Q: A leucine sits midway along a strand of the target, a pilus assembly protein N-terminal domain-containing protein from Bradyrhizobium. How does the starting nanobody meet it?

Target: MSGSTSSIELDRSFENILVGNADLIDVHRLGDRLVVVEALAAGSSNLIFVDRRSIAIANIRIIVSNSNAM

Nanobody: QVQLVESGGGLVQTGDSLRLSCAASGRTFSVQVYGWFRQAPGKERELVAAINWVGGNTYYADFAKGRFTISRDNAKNMLYLRMSSLKPEDTAVYYCAAGRSRSIPLNPSNWDYWGQGTQVTVSS

Modelled complex:
């Protein structure tokens, strides 16, 4: 679903966000533990949150469907 | 348009240190993240380290932690990669890259600008 947004809140602070395919999602930081993910195109991409030691604290697979059910 | 030119590669021995440089020029104000990639013969280009330009947050791949340091000089528009304790498996062409996204793309195709690369060869 293009244009949809979802929020993700982590239990711990992250330093950086790694994106597997930036064509599919856009990521907006709202704080040390909170992001908003905007869907851009159908497909799948990993979203990996890392701490200041570059250790993954979460690895989330984002699936964007090309559904236009209104 | 952003141009990136790497330098500092060469032939070194196992255990040596080497500093790579990347000069950025052109419309660099739109760049949000810089990174170093490497490509060994027969392998895919892989992210080594990245730095968010404004905040200075750094990321390192597992193989680079504790041995490599990414840094920047904002006044000179220079990006650096200091590599220490080099091993034969670090042999690769190293590329400087720049992106307009604040997040760090793992896929090389999501980076907007690339240098031509500099060869690093580590002999045993």

A: Its CDR3 backbone pairs with that strand on either side of the leucine, Leu18, while CDR2 and nearby framework residues reach the target's Glu15, Asn16 and Ser54. All structures and binding outcomes here are computed, not measured. Numbering is sequential along each chain, and replacements are always in the nanobody.

Q: The first design is Ser103Thr/Ile104Val, in CDR3. Ser103 grazes the target's Ile17 and Val19. Ile104 forms backbone hydrogen bonds with both and rests against Asn16 and Leu18. What happens?

A: Predicted affinity decreases, and no reliable pose emerges. The shorter valine may cover Leu18 less well, but either replacement could be responsible.

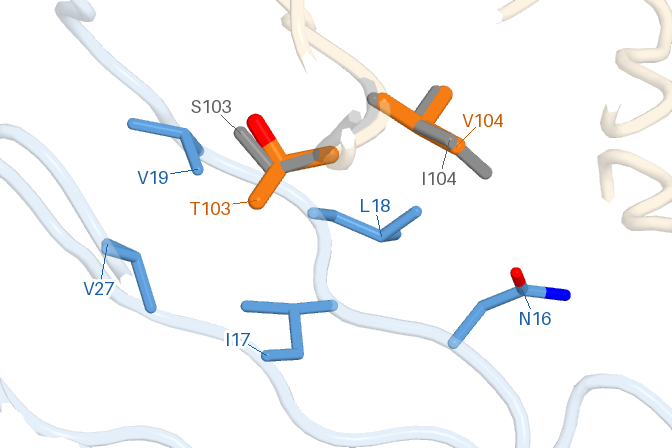
Ser103Thr/Ile104Val near target residues Asn16 to Val19, with old side chains gray, new ones orange and the target blue. In every panel, a dashed line is a polar contact in that particular model; the text follows the consensus of the predictions, so the two can differ.

Q: In CDR2, Tyr59 lies against the target's Leu18, Val50 and Ser54. What does Tyr59Val do?

A: It is predicted to destabilize the complex severely, leaving the pose uncertain. Valine is hydrophobic but probably too short to span this patch.

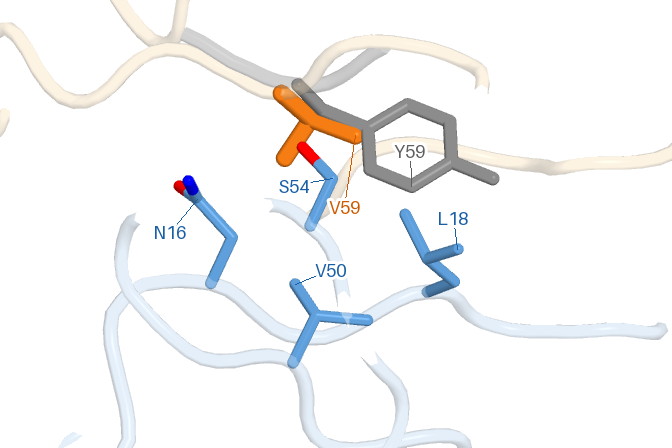
Tyr59Val with the target's Leu18, Val50 and Ser54.

Q: And Tyr59Arg, a longer side chain over the same patch?

A: That is expected to hurt badly, with no dependable pose. Arginine has reach but brings charge to a largely nonpolar surface. Together, the two designs suggest a need for a broad, uncharged ring.

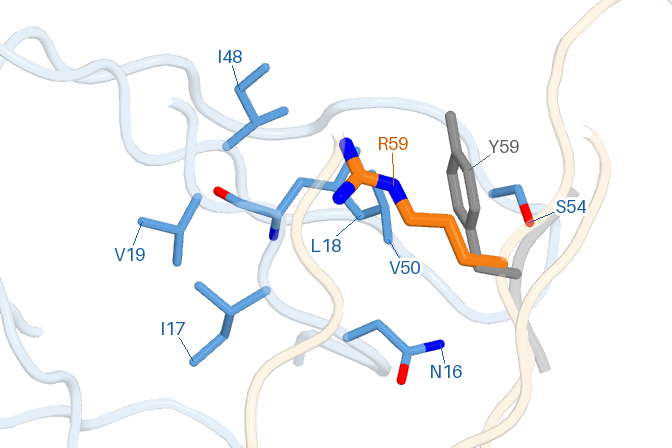
Tyr59Arg laid onto the baseline pose, near the target's Leu18, Val50 and Ser54.

Q: Asn57 touches the target's Glu15 and hydrogen-bonds to its backbone. Asn110 sits against Ala22, bonding to its backbone and to Asp23. What about Asn57Lys/Asn110Met?

A: Predicted affinity decreases sharply, and the nanobody cannot be placed with confidence. Methionine lacks asparagine's hydrogen-bonding amide, though the lysine may share the blame.

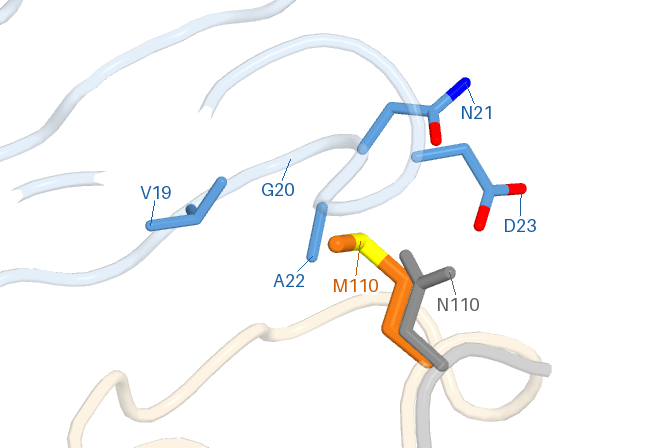
Asn110Met laid onto the baseline pose, beside the target's Ala22 and Asp23.

Q: Leu106 leans on the target's Leu18 and pairs with the backbone of Val19. How does Leu106His fare?

A: It is expected to hurt greatly, and the pose is unresolved. A polar ring is probably a poor partner for Leu18, and may unsettle the backbone pairing.

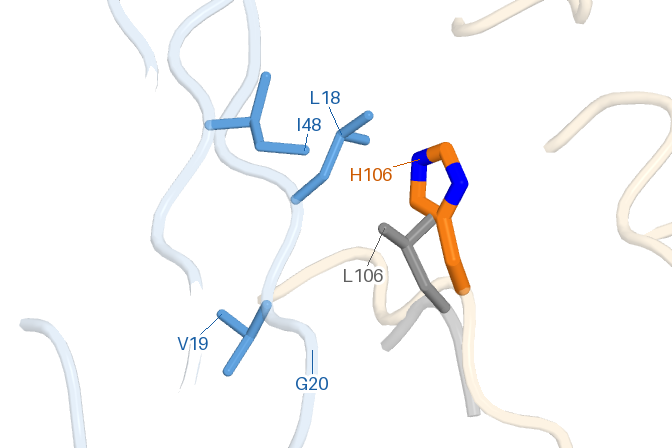
Leu106His laid onto the baseline pose, near the target's Leu18, Val19 and Gly20.

Q: What comes of Ser103Tyr, given that the serine only brushes the target's Ile17 and Val19?

A: This replacement is predicted to stabilize the complex, and the design becomes the baseline. Tyrosine settles against the target's Ile17, Val19, Ala22 and Val27, apparently covering a hydrophobic patch that serine leaves open.

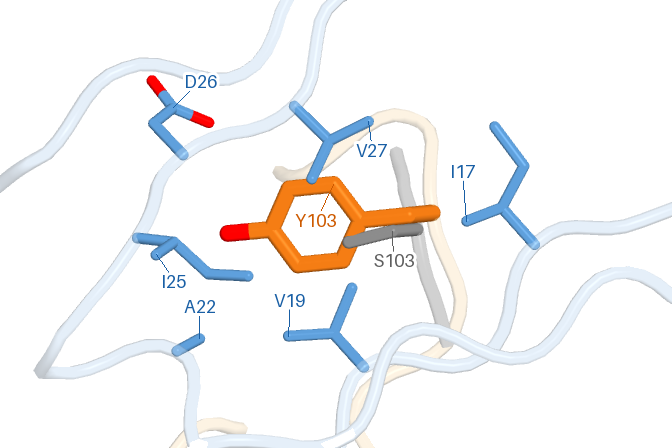
Ser103Tyr among the target's Ile17, Val19, Ala22 and Val27.

Q: Tyr103 now covers that patch, and Ile104 still pairs with the target strand. What does Tyr103Pro/Ile104Leu do?

A: Predicted affinity decreases steeply, without a trustworthy pose. Proline removes the aromatic ring and constrains the backbone, while leucine branches differently from isoleucine. Their effects cannot be separated.

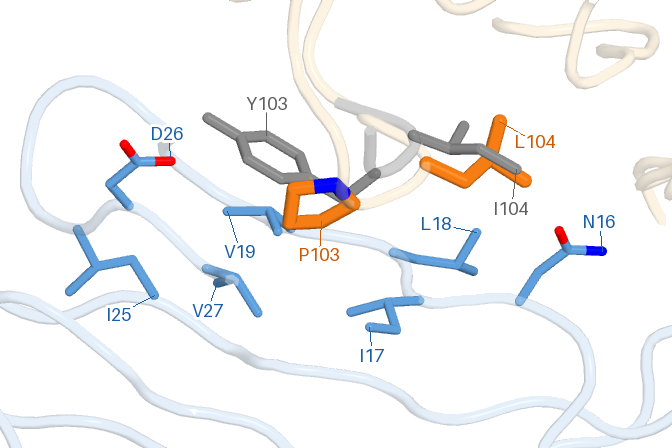
Tyr103Pro/Ile104Leu laid onto the baseline pose, near the target's Ile17, Leu18, Val19 and Val27.

Q: Ile104 and Leu106 both touch the target's Leu18, and Leu106 now also meets Val19 and Gly20. What about Ile104Phe/Leu106Thr?

A: The pair is predicted to destabilize the complex greatly, and no clear pose results. Phenylalanine may crowd the strand, or threonine may supply too little nonpolar surface.

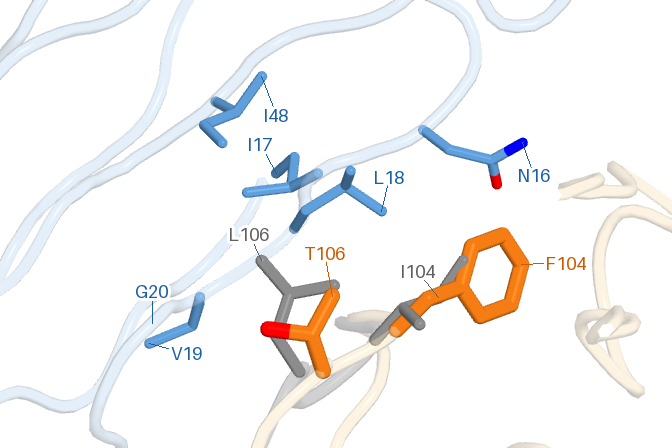
Ile104Phe/Leu106Thr laid onto the baseline pose, along target residues Asn16 to Gly20.

Q: Asn110 bonds to the target's loop at Ala22 and Asp23. How does Asn110Gln compare?

A: It is expected to hurt badly, and the pose becomes uncertain. The amide survives, but an extra methylene probably carries it out of position, suggesting that length matters as well as chemistry.

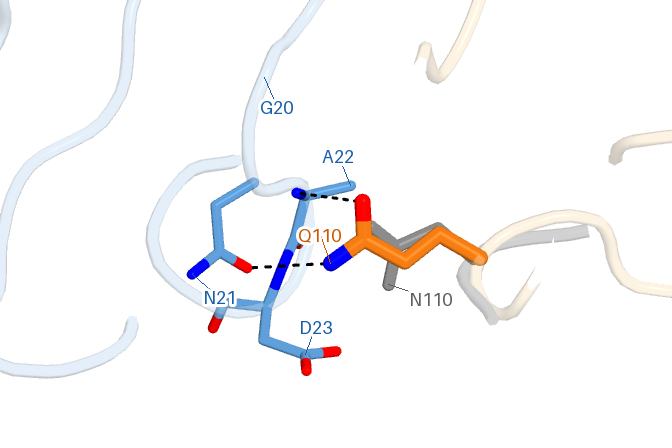
Asn110Gln beside target residues Gly20 to Asp23.

Q: Asn57 touches the target's Glu15 and bonds to its backbone. What does Asn57Ser do?

A: Predicted affinity increases, so this is the new baseline. Serine stays against Glu15 but hydrogen-bonds to the target's Asn16 instead. A small hydroxyl side chain may simply fit this spot more comfortably.

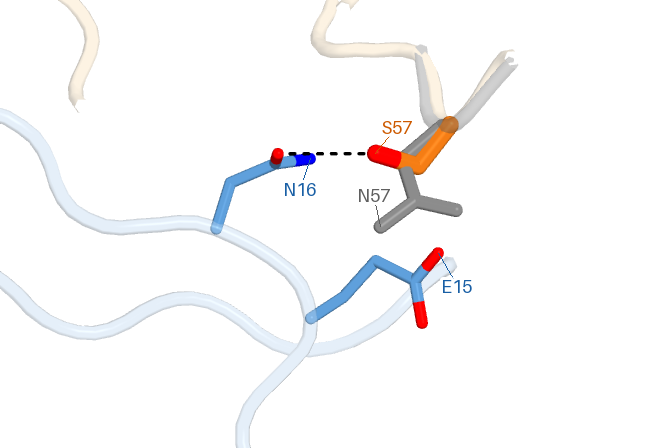
Asn57Ser with the target's Glu15 and Asn16.

Q: With Ser57 bonded to the target's Asn16, and Asn110 to Ala22 and Asp23, what comes of Ser57Val/Asn110Ser?

A: A large decrease in predicted affinity, with no reliable pose. Valine has no hydroxyl, and serine at 110 may be too short to bridge the loop. Either could explain it.

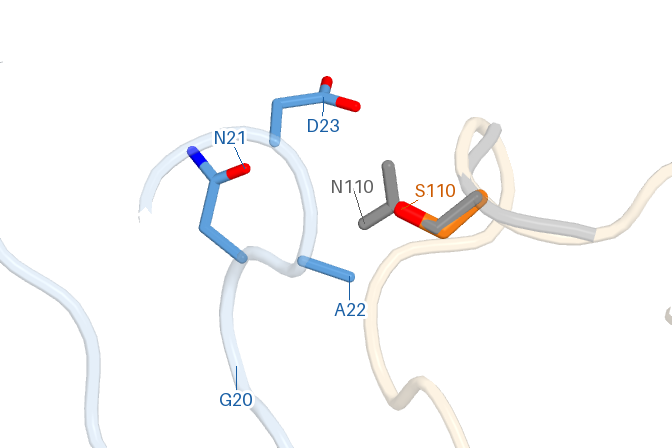
Asn110Ser beside the target's Ala22 and Asp23.

Q: Tyr103 lies on the target's Ile17, Val19, Ala22 and Val27. What about Tyr103Lys?

A: It is predicted to destabilize the complex severely, and the pose is unresolved. Lysine probably loses the ring's broad contact while placing a charge among nonpolar side chains.

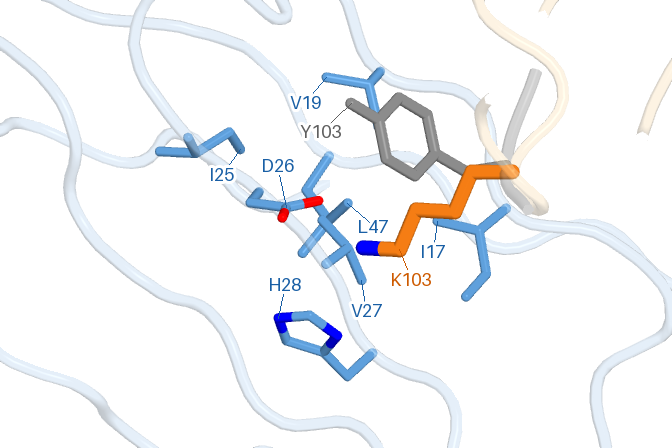
Tyr103Lys laid onto the baseline pose, near the target's Ile17, Val19 and Val27.

Q: Tyr103Asn/Ile104Lys alters that ring and its neighbor on the target's Asn16 and Leu18. What is the result?

A: It is expected to hurt greatly, and no convincing pose appears. Both positions turn polar against mostly hydrophobic partners, a plausible cause, though each one's share is unknown.

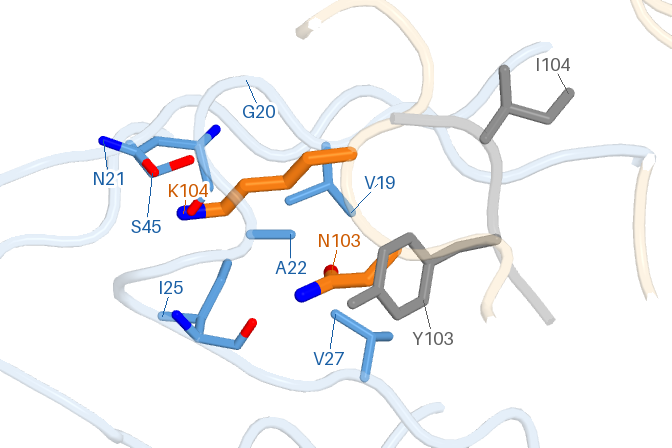
Tyr103Asn/Ile104Lys laid onto the baseline pose, near the target's Val19, Ala22 and Val27.

Q: Gly55, in CDR2, has no lasting contact with the target. What does Gly55Arg do?

A: Predicted affinity is about unchanged, and the baseline stays. The arginine comes near the target's like-charged Arg29, and the nanobody's Asn52 loses its hydrogen bond to the target's Asn16. The contacts do not explain why this costs so little.

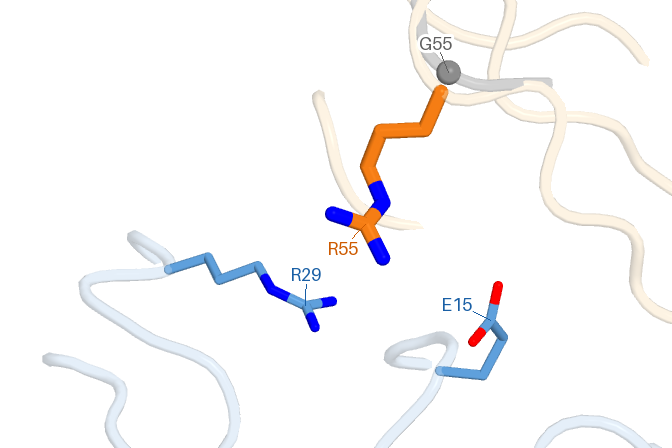
Gly55Arg with the target's Glu15 and Arg29.

Q: Asn107 skims the target's Val19 and Gly20, while Asn110 holds Ala22 and Asp23. How does Asn107Thr/Asn110Leu fare?

A: Predicted affinity decreases sharply, leaving no dependable pose. Leucine resembles asparagine in shape but cannot make its side-chain hydrogen bonds. The threonine may also contribute.

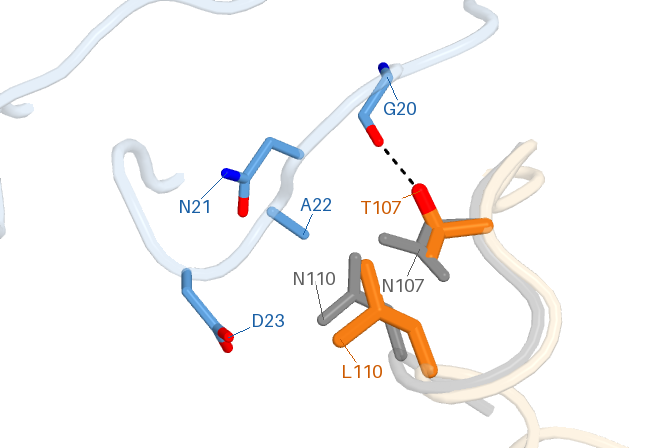
Asn107Thr/Asn110Leu beside target residues Gly20 to Asp23.

Q: Thr58 bonds through its backbone to the target's Asn16. What about Thr58Gln?

A: It is expected to make little difference and is not kept. Glutamine preserves the bond, presumably because that depends on the main chain.

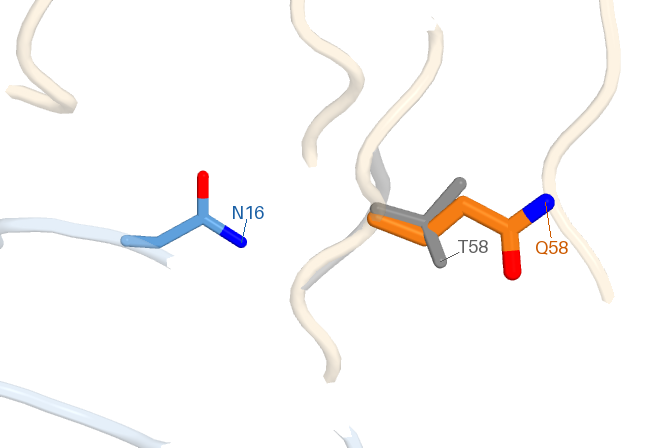
Thr58Gln with the target's Asn16.

Q: Neither Gly55 nor CDR3's Arg102 touches the target steadily. What does Gly55Arg/Arg102Glu do?

A: The pair is expected to help and becomes the baseline. Glu102 rests on the target's His28 and hydrogen-bonds to the backbone of Arg29. Arg55 now touches Arg29 despite their like charges, and the nanobody's Asn52 again loses its bond. Since Gly55Arg alone changes little, the glutamate probably drives the gain, perhaps by suiting this basic corner, though it may need Arg55 alongside it.

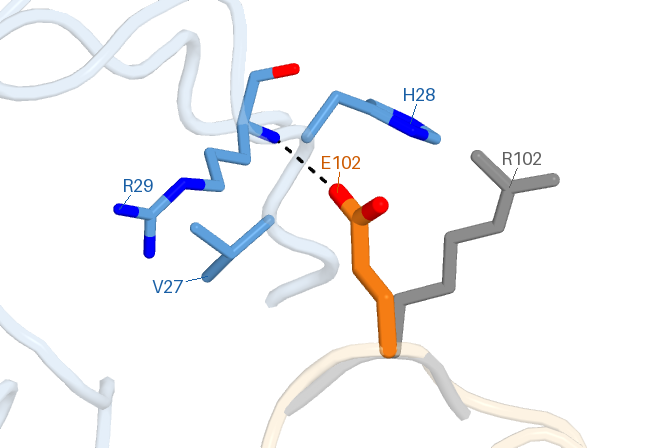
Arg102Glu with the target's Val27, His28 and Arg29.

Q: Asn110 still bonds to the target's Asp23 and the backbone of Ala22. What comes of Asn110Tyr?

A: It is predicted to destabilize the complex greatly. Tyrosine touches the target's Asn21, Ala22 and Asp23 and bonds to Asn21 and Asp23, but the Ala22 backbone bond disappears, and the nanobody's Leu106 leaves the target's Gly20. The bulky ring may shift CDR3, so added contact need not mean a better fit.

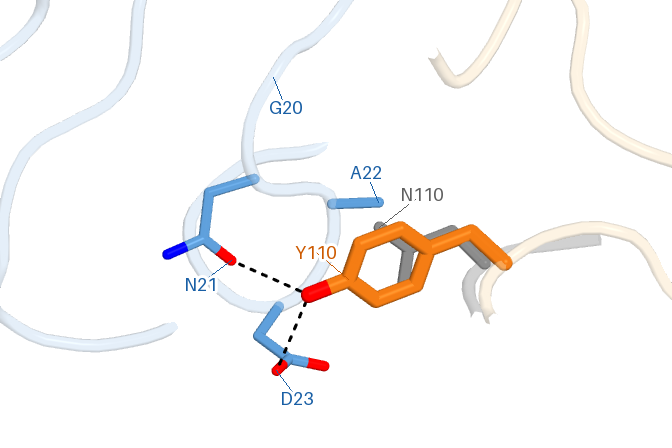
Asn110Tyr beside target residues Gly20 to Asp23.

Q: Tyr103 now reaches the target's Asp26 as well as Ile17, Val19, Ala22 and Val27. Leu106 meets Leu18, Val19 and Gly20. What about Tyr103Gln/Leu106Phe?

A: Predicted affinity decreases steeply. Gln103 gives up Ala22 and Asp26, Phe106 keeps the backbone pairing but loses Leu18, and the nanobody's Glu102 comes away from the target's His28. Looser packing probably explains the loss, without singling out either replacement.

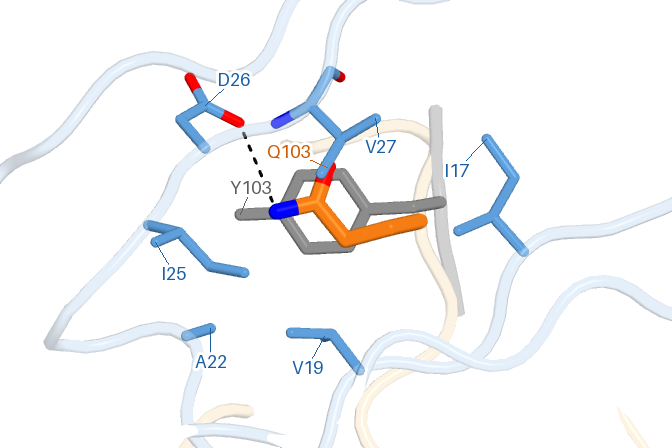
Tyr103Gln with the target's Ile17, Val19, Ala22, Asp26 and Val27.

Q: Which design is best overall?

A: The one carrying Gly55Arg/Asn57Ser/Arg102Glu/Ser103Tyr. Its modelled interface is confident, and its predicted affinity is far above the starting design's.

Its sequence is: QVQLVESGGGLVQTGDSLRLSCAASGRTFSVQVYGWFRQAPGKERELVAAINWVRGSTYYADFAKGRFTISRDNAKNMLYLRMSSLKPEDTAVYYCAAGRSEYIPLNPSNWDYWGQGTQVTVSS

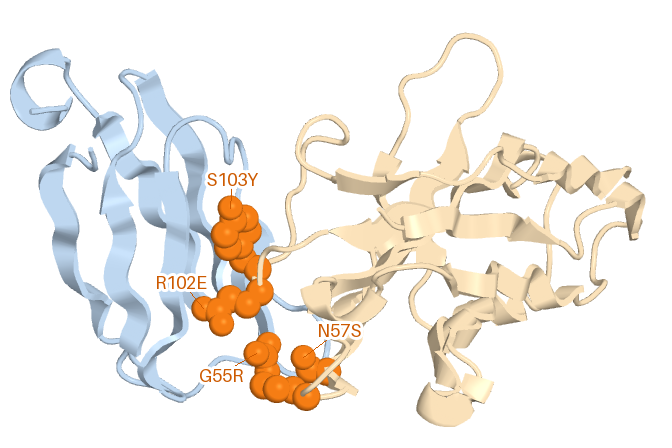
The whole final complex, with the target pale blue, the nanobody pale orange and the side chains that differ from the start as orange spheres.

Q: What does this target want from a binder?

A: The predictions favor a CDR3 that pairs with the backbone of the target's Ile17 and Val19, with the nanobody's Ile104, Leu106 and Tyr59 gathered around the target's Leu18. The evidence for Ile104 is less direct, since it is never replaced alone. Tyrosine at 103 covers the neighboring hydrophobic patch, and asparagine at 110 has the length and polarity for the target's Ala22 and Asp23.

Around that core, they favor a small hydroxyl at 57 and glutamate at 102, the latter seen only with Arg55. Positions 55 and 58 appear tolerant. The nanobody's framework residues Tyr60 and Lys65 hydrogen-bond to the target's Ser54, but go untested. The predictions argue against charge at 59 or 103, a short side chain at 59, a polar ring at 106 and anything longer or bulkier than asparagine at 110.